A binder at this site on lipoprotein YbaY from Saezia sanguinis had to suit mixed chemistry: strands and loops on which acidic and basic side chains lay beside hydrophobic ones. The binder was a nanobody, changed one mutant at a time, and each mutant was compared with the best design so far, called the reference. Nothing was made or tested, so all structures and outcomes are predictions. Numbering runs sequentially along each chain and follows no antibody scheme.

Target: MMKKLLGLFFVALFMSACGTMSQNSTLSGEVYYNDRSALPMGATLTVTLMDESDNRDVSTALSHASYEIKHQVPLPFVLSYDSTKLRAGNTYVLDAKIEYQGKLLYATRERAKVNLDGGSKTGIRVEVVKVY

Starting nanobody: DVQLVESGGGSVQAGGSLRLSCAASGRTDNIDTMAWFRQAPGKEREFVVAIRLVFGTTSYADSVKGRFTISVDNAKDTVYLQMNSLKPEDTAVYYCAANDRRSLGGGNYDYWGLGTQVTVSS

Predicted complex (target, then binder):
Amino acid sequence: MMKKLLGLFFVALFMSACGTMSQNSTLSGEVYYNDRSALPMGATLTVTLMDESDNRDVSTALSHASYEIKHQVPLPFVLSYDSTKLRAGNTYVLDAKIEYQGKLLYATRERAKVNLDGGSKTGIRVEVVKVY
Amino acid sequence: DVQLVESGGGSVQAGGSLRLSCAASGRTDNIDTMAWFRQAPGKEREFVVAIRLVFGTTSYADSVKGRFTISVDNAKDTVYLQMNSLKPEDTAVYYCAANDRRSLGGGNYDYWGLGTQVTVSS
Repeated sequence: MMKKLLGLFFVALFMSACGTMSQNSTLSGEVYYNDRSALPMGATLTVTLMDESDNRDVSTALSHASYEIKHQVPLPFVLSYDSTKLRAGNTYVLDAKIEYQGKLLYATRERAKVNLDGGSKTGIRVEVVKVY
Repeated sequence: DVQLVESGGGSVQAGGSLRLSCAASGRTDNIDTMAWFRQAPGKEREFVVAIRLVFGTTSYADSVKGRFTISVDNAKDTVYLQMNSLKPEDTAVYYCAANDRRSLGGGNYDYWGLGTQVTVSS
């Protein structure tokens, strides 16, 4: 009888470690391009916040958001991300792409650096360029 | 799905050159980035070089800058790694990798080849 009670205590201890909440922060801005082409309605904008570490050999996505396009550029976006995953000295960038019916129309050529350590987290401008 | 097949590995003297190829087949229109990794015996797999296909932008590990060059064919389904001024420390199995543009990239290469052996003797 006493050996079964000890097993239940060990199981309960493991279950209590699973409930840690992330700290969420937000990042917002607009995606734009400079040519005069209109986007087809039903295109999709995807914006991704990425960790490009000092090593530069791997990019890790921290957050993304996808939008069905109902307006022309500039296209607003808002991202939530877990601020506890930020590392001092790491480089954080935004990637954006616009797709229509599985075809890539616009993408960031150079991902936009963002300062998550005290820089502005609103009004961020992300340029995309035509890829077709 | 995508399949990746490496070729061009072999043995060479230090200071020599090799050219590796990686041919992609299947749903290659979904590939955003192709990369080369390498793994020496007893070491962790390490990044060598990547190319983002739509723009041709490249990223090199510091250890290979100026010696290695990645390129891609016109169909964007085969990448090449020109390896010049080879050193014994370049000895490894070289793996081709690719991500799917529908994934978020970063640490998560979705497709991997079986690798090709490169041996550089003194």

The first mutant was V54Q, in CDR2, where the valine packed against target V131. The interaction with the target was predicted to suffer, and the starting design remained the reference. The mutant had no reliable placement on the target, perhaps because a polar amide was a poor partner for V131.

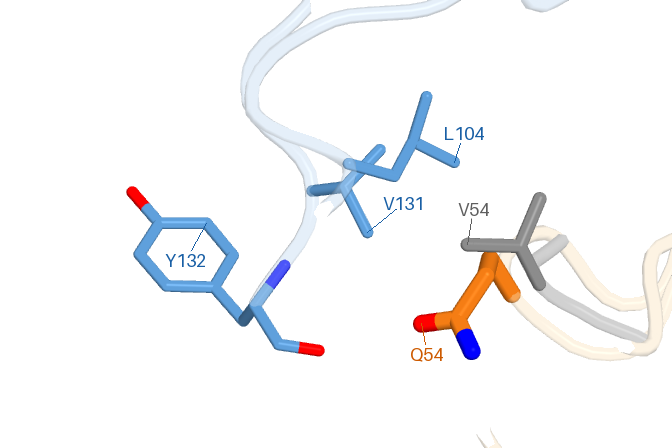
V54Q near target L104, V131 and Y132, with the old side chain gray, the new one orange and target residues blue. The close-ups each come from a single predicted structure, whose polar contacts are dashed; some don't hold up in repeat predictions, and the text doesn't count them.

L104F changed a CDR3 leucine that lay against target H64. Predicted binding went up, and this mutant became the reference. The phenylalanine kept H64 and also reached target T46, so its broad ring probably covered more of the strand surface. Elsewhere, binder R52 gained a hydrogen bond to the backbone of target R109, while binder R101 lost its backbone hydrogen bond to target K97.

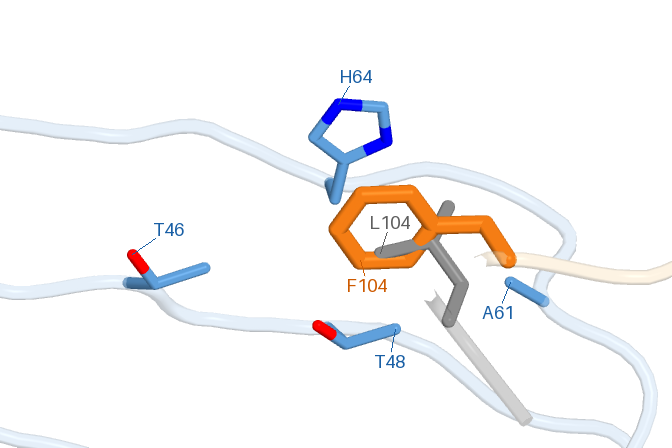
L104F beside target T46, T48, A61 and H64.

F55Y added a hydroxyl to a CDR2 ring that nestled against target A107, T108, R109, V129 and V131. With this change, modelled binding weakened sharply, and it was dropped. No dependable complex emerged. The largely nonpolar patch may have fitted phenylalanine too closely to accept an extra atom.

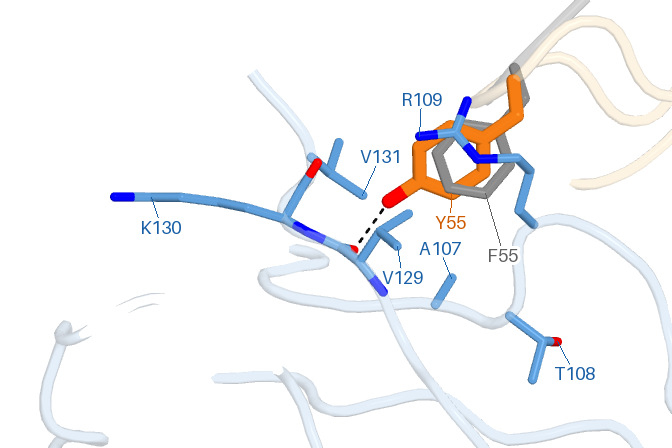
F55Y among target A107, T108, R109 and V129 to V131.

The next mutant combined S59F in CDR2 with R101K in CDR3. The serine only grazed target D57. The arginine packed on target K97 and L104, formed a salt bridge with E99 and hydrogen-bonded to the backbone of G102. In this mutant, the computed bond with the target was far weaker than in the reference, and neither change was kept. Its position on the target was uncertain. The added ring or the lost guanidinium could have been responsible.

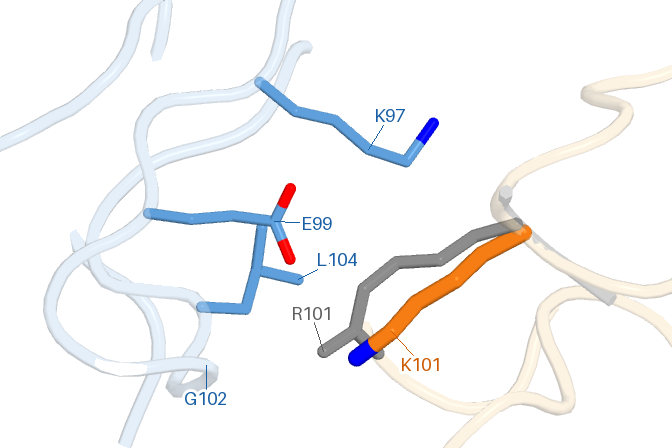
R101K, laid onto the reference pose, with target K97, E99, G102 and L104.

R52W came paired with S59H, which replaced the same lightly engaged serine. Binder R52, in CDR2, formed a salt bridge with target D95 and hydrogen bonds to the backbone of T108 and R109, though it sat near the like charges of K97 and R111. With both changes made, binding was expected to be much poorer, and the reference stood. No convincing binding mode appeared. Losing the arginine's polar contacts was a plausible cause, but this mutant could not separate the two changes.

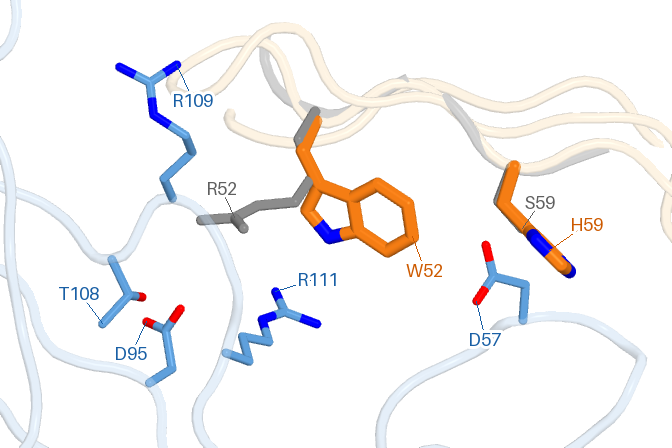
R52W and S59H, laid onto the reference pose, with target D57, D95, T108, R109 and R111.

F55Y was then combined with S59F, altering both the ring on the target's A107 to V131 patch and the serine beside target D57. The predicted interaction suffered badly, and the pair was discarded. The mutant could not be placed with confidence. Since F55Y had done as much alone, this said little about S59F.

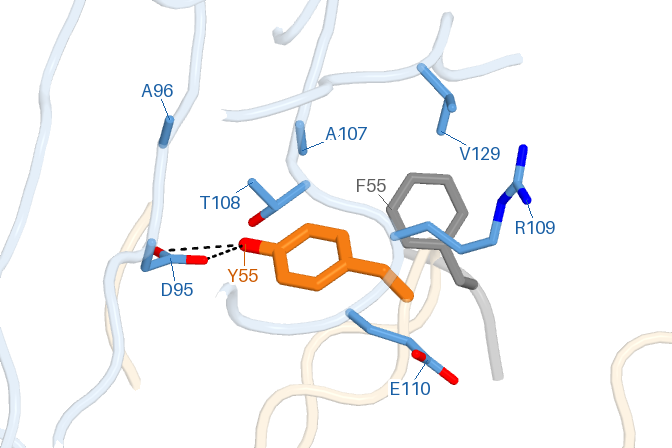
F55Y with target D95, A96, A107 to E110 and V129.

G105K gave a side chain to a CDR3 glycine that just brushed target S59. Predicted binding stayed about where it was, and the reference kept its glycine. The lysine found no lasting partner on the target and probably faced solvent.

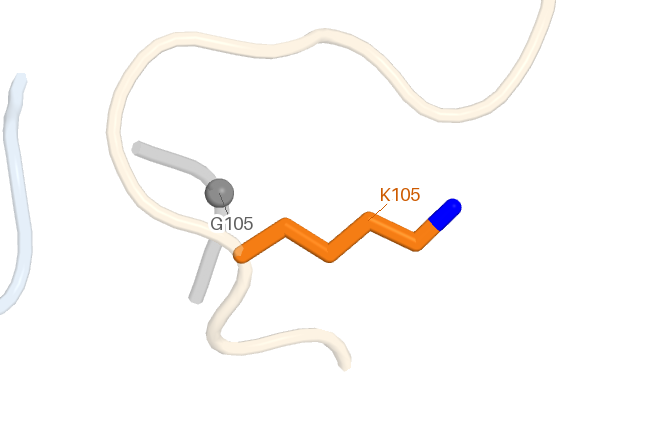
G105K, with no target residue close enough to be drawn.

F55L put a smaller, aliphatic side chain in place of the ring lying on target A107, T108, R109, V129 and V131. With leucine there, computed binding weakened greatly, and the change was rejected. The complex had no well-defined arrangement. Hydrophobicity alone was apparently not enough for this patch.

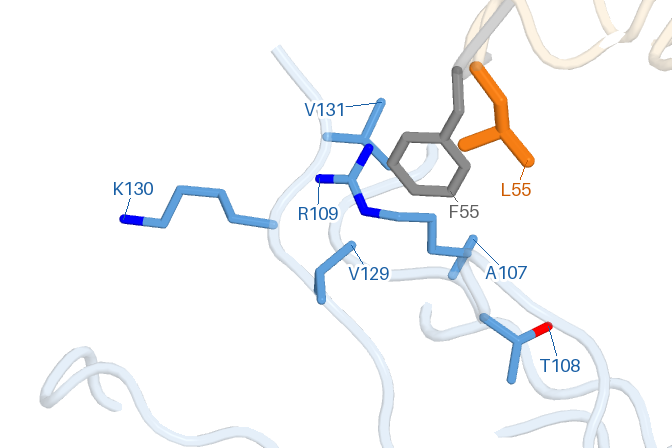
F55L, laid onto the reference pose, with target A107 to R109 and V129 to V131.

F55W offered the same patch a larger aromatic group. In this mutant, the bond with the target was predicted to be much weaker than in the reference, so F55 stayed. Again no trustworthy placement was found. Taken together, tyrosine, leucine and tryptophan suggested that the patch needed phenylalanine's particular size and shape.

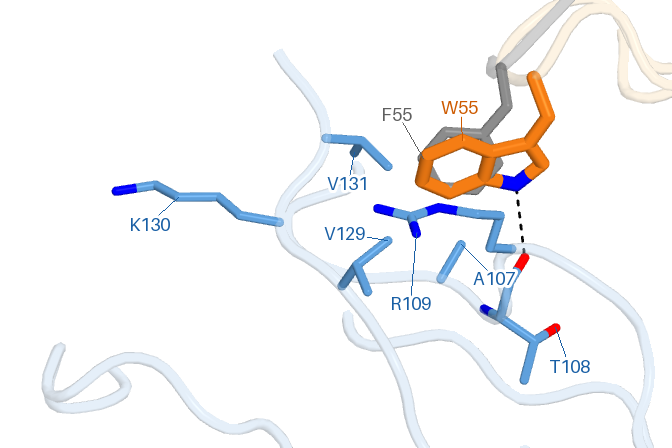
F55W among target A107 to R109 and V129 to V131.

R52W was next made alone, removing the arginine that paired with target D95 and the backbone of T108 and R109. Binding was expected to be far poorer, and the arginine was retained. The mutant settled into no clear position, so S59H was not needed to explain the earlier result. A rigid indole presumably could not reproduce the hydrogen bonds of a long, flexible arginine.

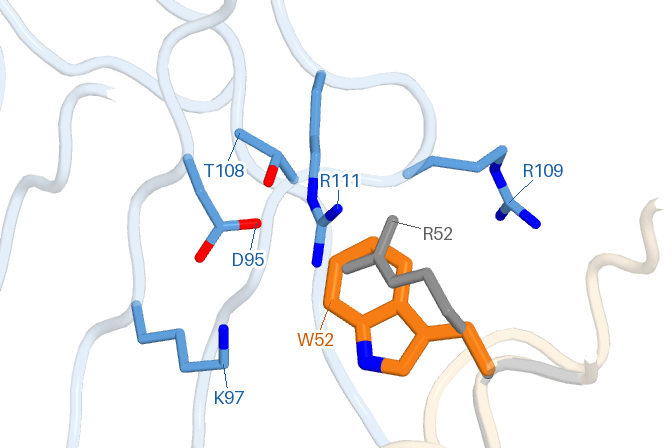
R52W, laid onto the reference pose, with target D95, K97, T108, R109 and R111.

S59I placed a branched hydrophobic side chain where the binder's serine skimmed target D57. The modelled interaction suffered, and the change was not kept. The isoleucine made only glancing contact with target N55 and R56. These contacts did not explain the loss, although a polar loop would be expected to offer isoleucine little.

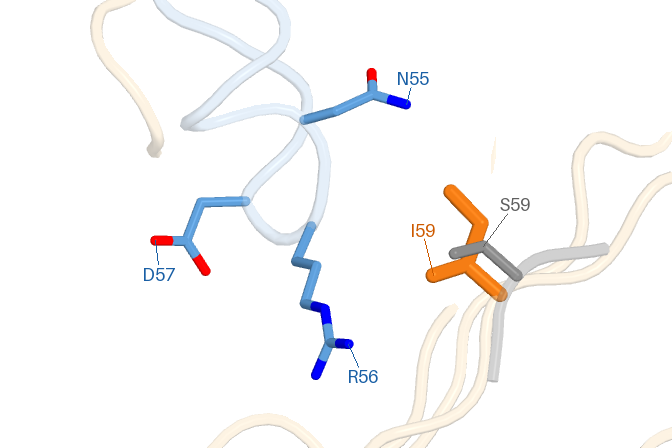
S59I beside target N55, R56 and D57.

D32E in CDR1 was made together with T57D in CDR2. Binder D32 had been at the edge of contact with target K97 and R111, and binder T57 with target R109. Predicted binding went up, and the double mutant became the reference. E32 formed salt bridges with K97 and R111, despite nearing the like charge of target D95, while binder D57 had no steady partner. Glutamate's longer reach may have helped, but neither change was tried alone.

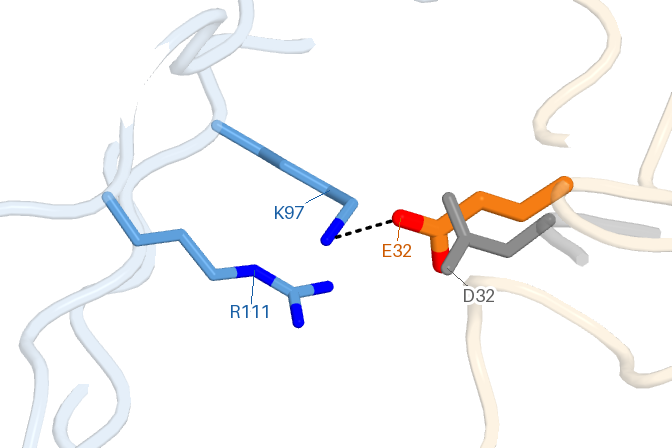
D32E with target K97 and R111.

R52G removed the side chain that, in this reference, hydrogen-bonded to the backbone of target T108 and R109, packed on R109 and lay near R111. With glycine, modelled binding weakened severely, and the reference was unchanged. No credible complex was obtained. Since both a bulky replacement and a minimal one had done badly, the likely cause was the loss of the arginine's own contacts.

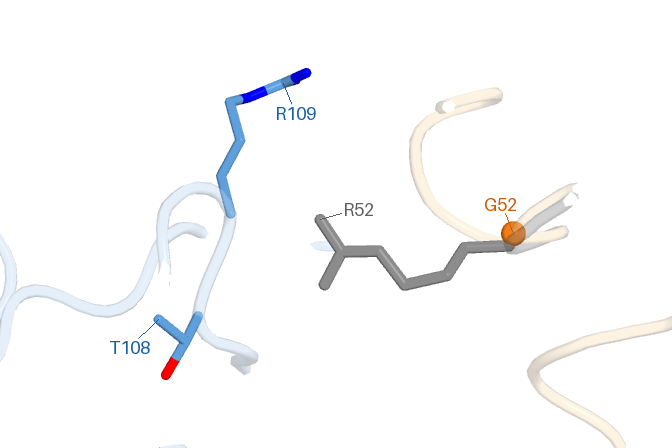
R52G, laid onto the reference pose, with target T108 and R109.

R101W replaced the CDR3 arginine that lay on target K97 and L104 and made polar contacts with E99 and the backbone of G102. In this mutant, the computed bond with the target was stronger than in the reference, and it became the new reference. The tryptophan packed across target K97, E99, G102, K103 and L104. Its flat indole probably covered their aliphatic portions well enough to outweigh the lost salt bridge. Binder S59 also gained a hydrogen bond to target D57. Meanwhile, binder E32 lost its salt bridge with target R111, binder R52 no longer lay near that arginine, and framework F47 lost contact with target R56.

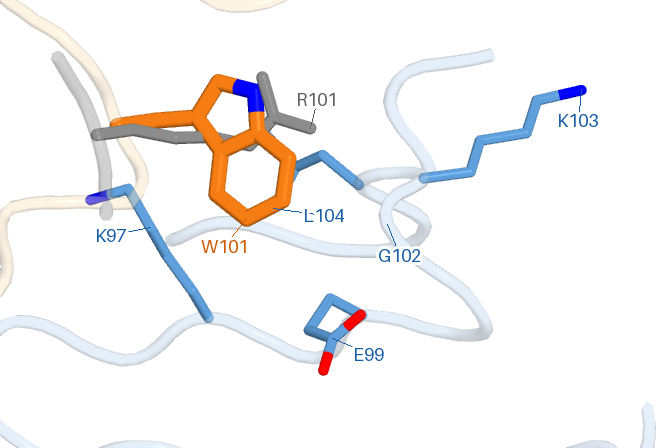
R101W against target K97, E99, G102, K103 and L104.

D57E lengthened the binder's CDR2 aspartate, which by now formed a salt bridge with target R56. With this change made, binding was expected to be poorer, so the aspartate stayed. The glutamate lost the bridge and made only faint contact with target R109. The charge was the same, so the extra methylene probably misplaced the carboxylate.

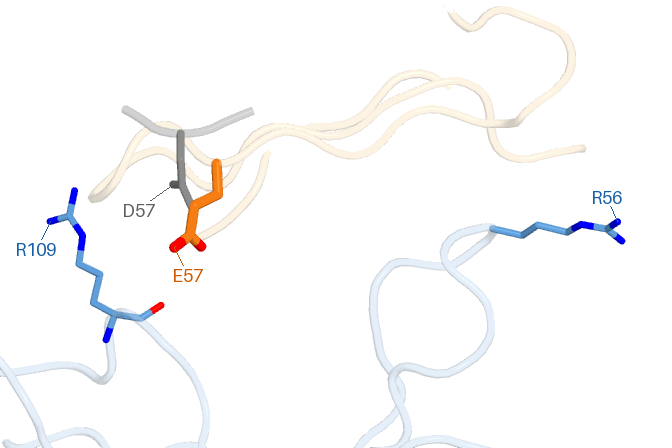
D57E with target R56 and R109.

T33D in CDR1 was combined with R52D. The threonine lightly touched target D57, and the arginine hydrogen-bonded to the backbone of target T108 and R109 while lying near R56. The predicted interaction suffered heavily, and both changes were dropped. The mutant had no reliable binding position. An aspartate at 52 could not donate the arginine's hydrogen bonds, and one at 33 may have repelled target D57, but their effects were not separated.

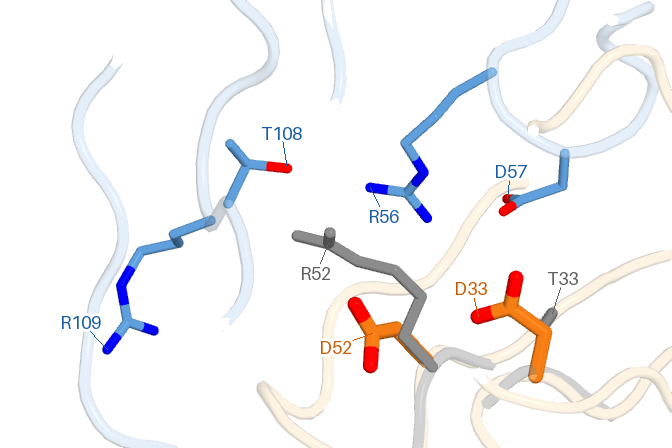
R52D and T33D, laid onto the reference pose, with target R56, D57, T108 and R109.

The best design carried D32E, T57D, R101W and L104F. It was predicted to bind far better than the starting nanobody, and its modelled interface was of moderate confidence.

Final nanobody: DVQLVESGGGSVQAGGSLRLSCAASGRTDNIETMAWFRQAPGKEREFVVAIRLVFGDTSYADSVKGRFTISVDNAKDTVYLQMNSLKPEDTAVYYCAANDWRSFGGGNYDYWGLGTQVTVSS

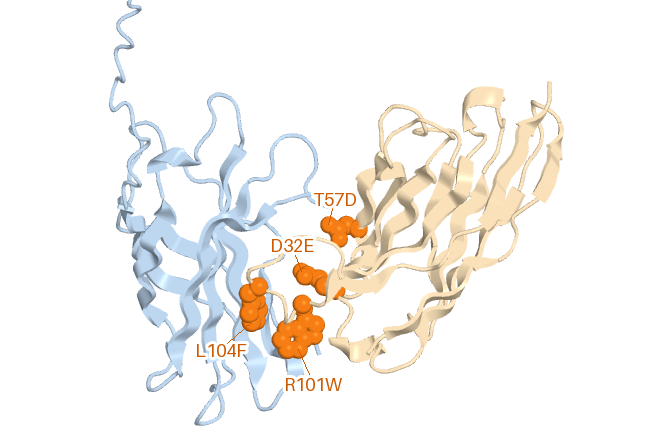
The final complex, with the target pale blue, the binder pale orange and the changed side chains as orange spheres.

The predictions favored a CDR2 with phenylalanine at 55 on target A107, T108, R109, V129 and V131, valine at 54 against V131, and arginine at 52 bonding to the backbone of T108 and R109. In CDR3 they favored broad aromatic side chains: tryptophan at 101 over target K97, E99 and G102 to L104, and phenylalanine at 104 on target T46, H64 and K97. Acidic residues were favored as a pair, with binder E32 reaching target K97 and binder D57 reaching target R56. A small polar serine suited binder position 59, next to target D57, while a lysine at 105 added nothing. The changes to avoid, on these predictions, were replacing F55 or R52, putting glutamine at 54, adding hydrophobic bulk at 59 and lengthening the aspartate at 57.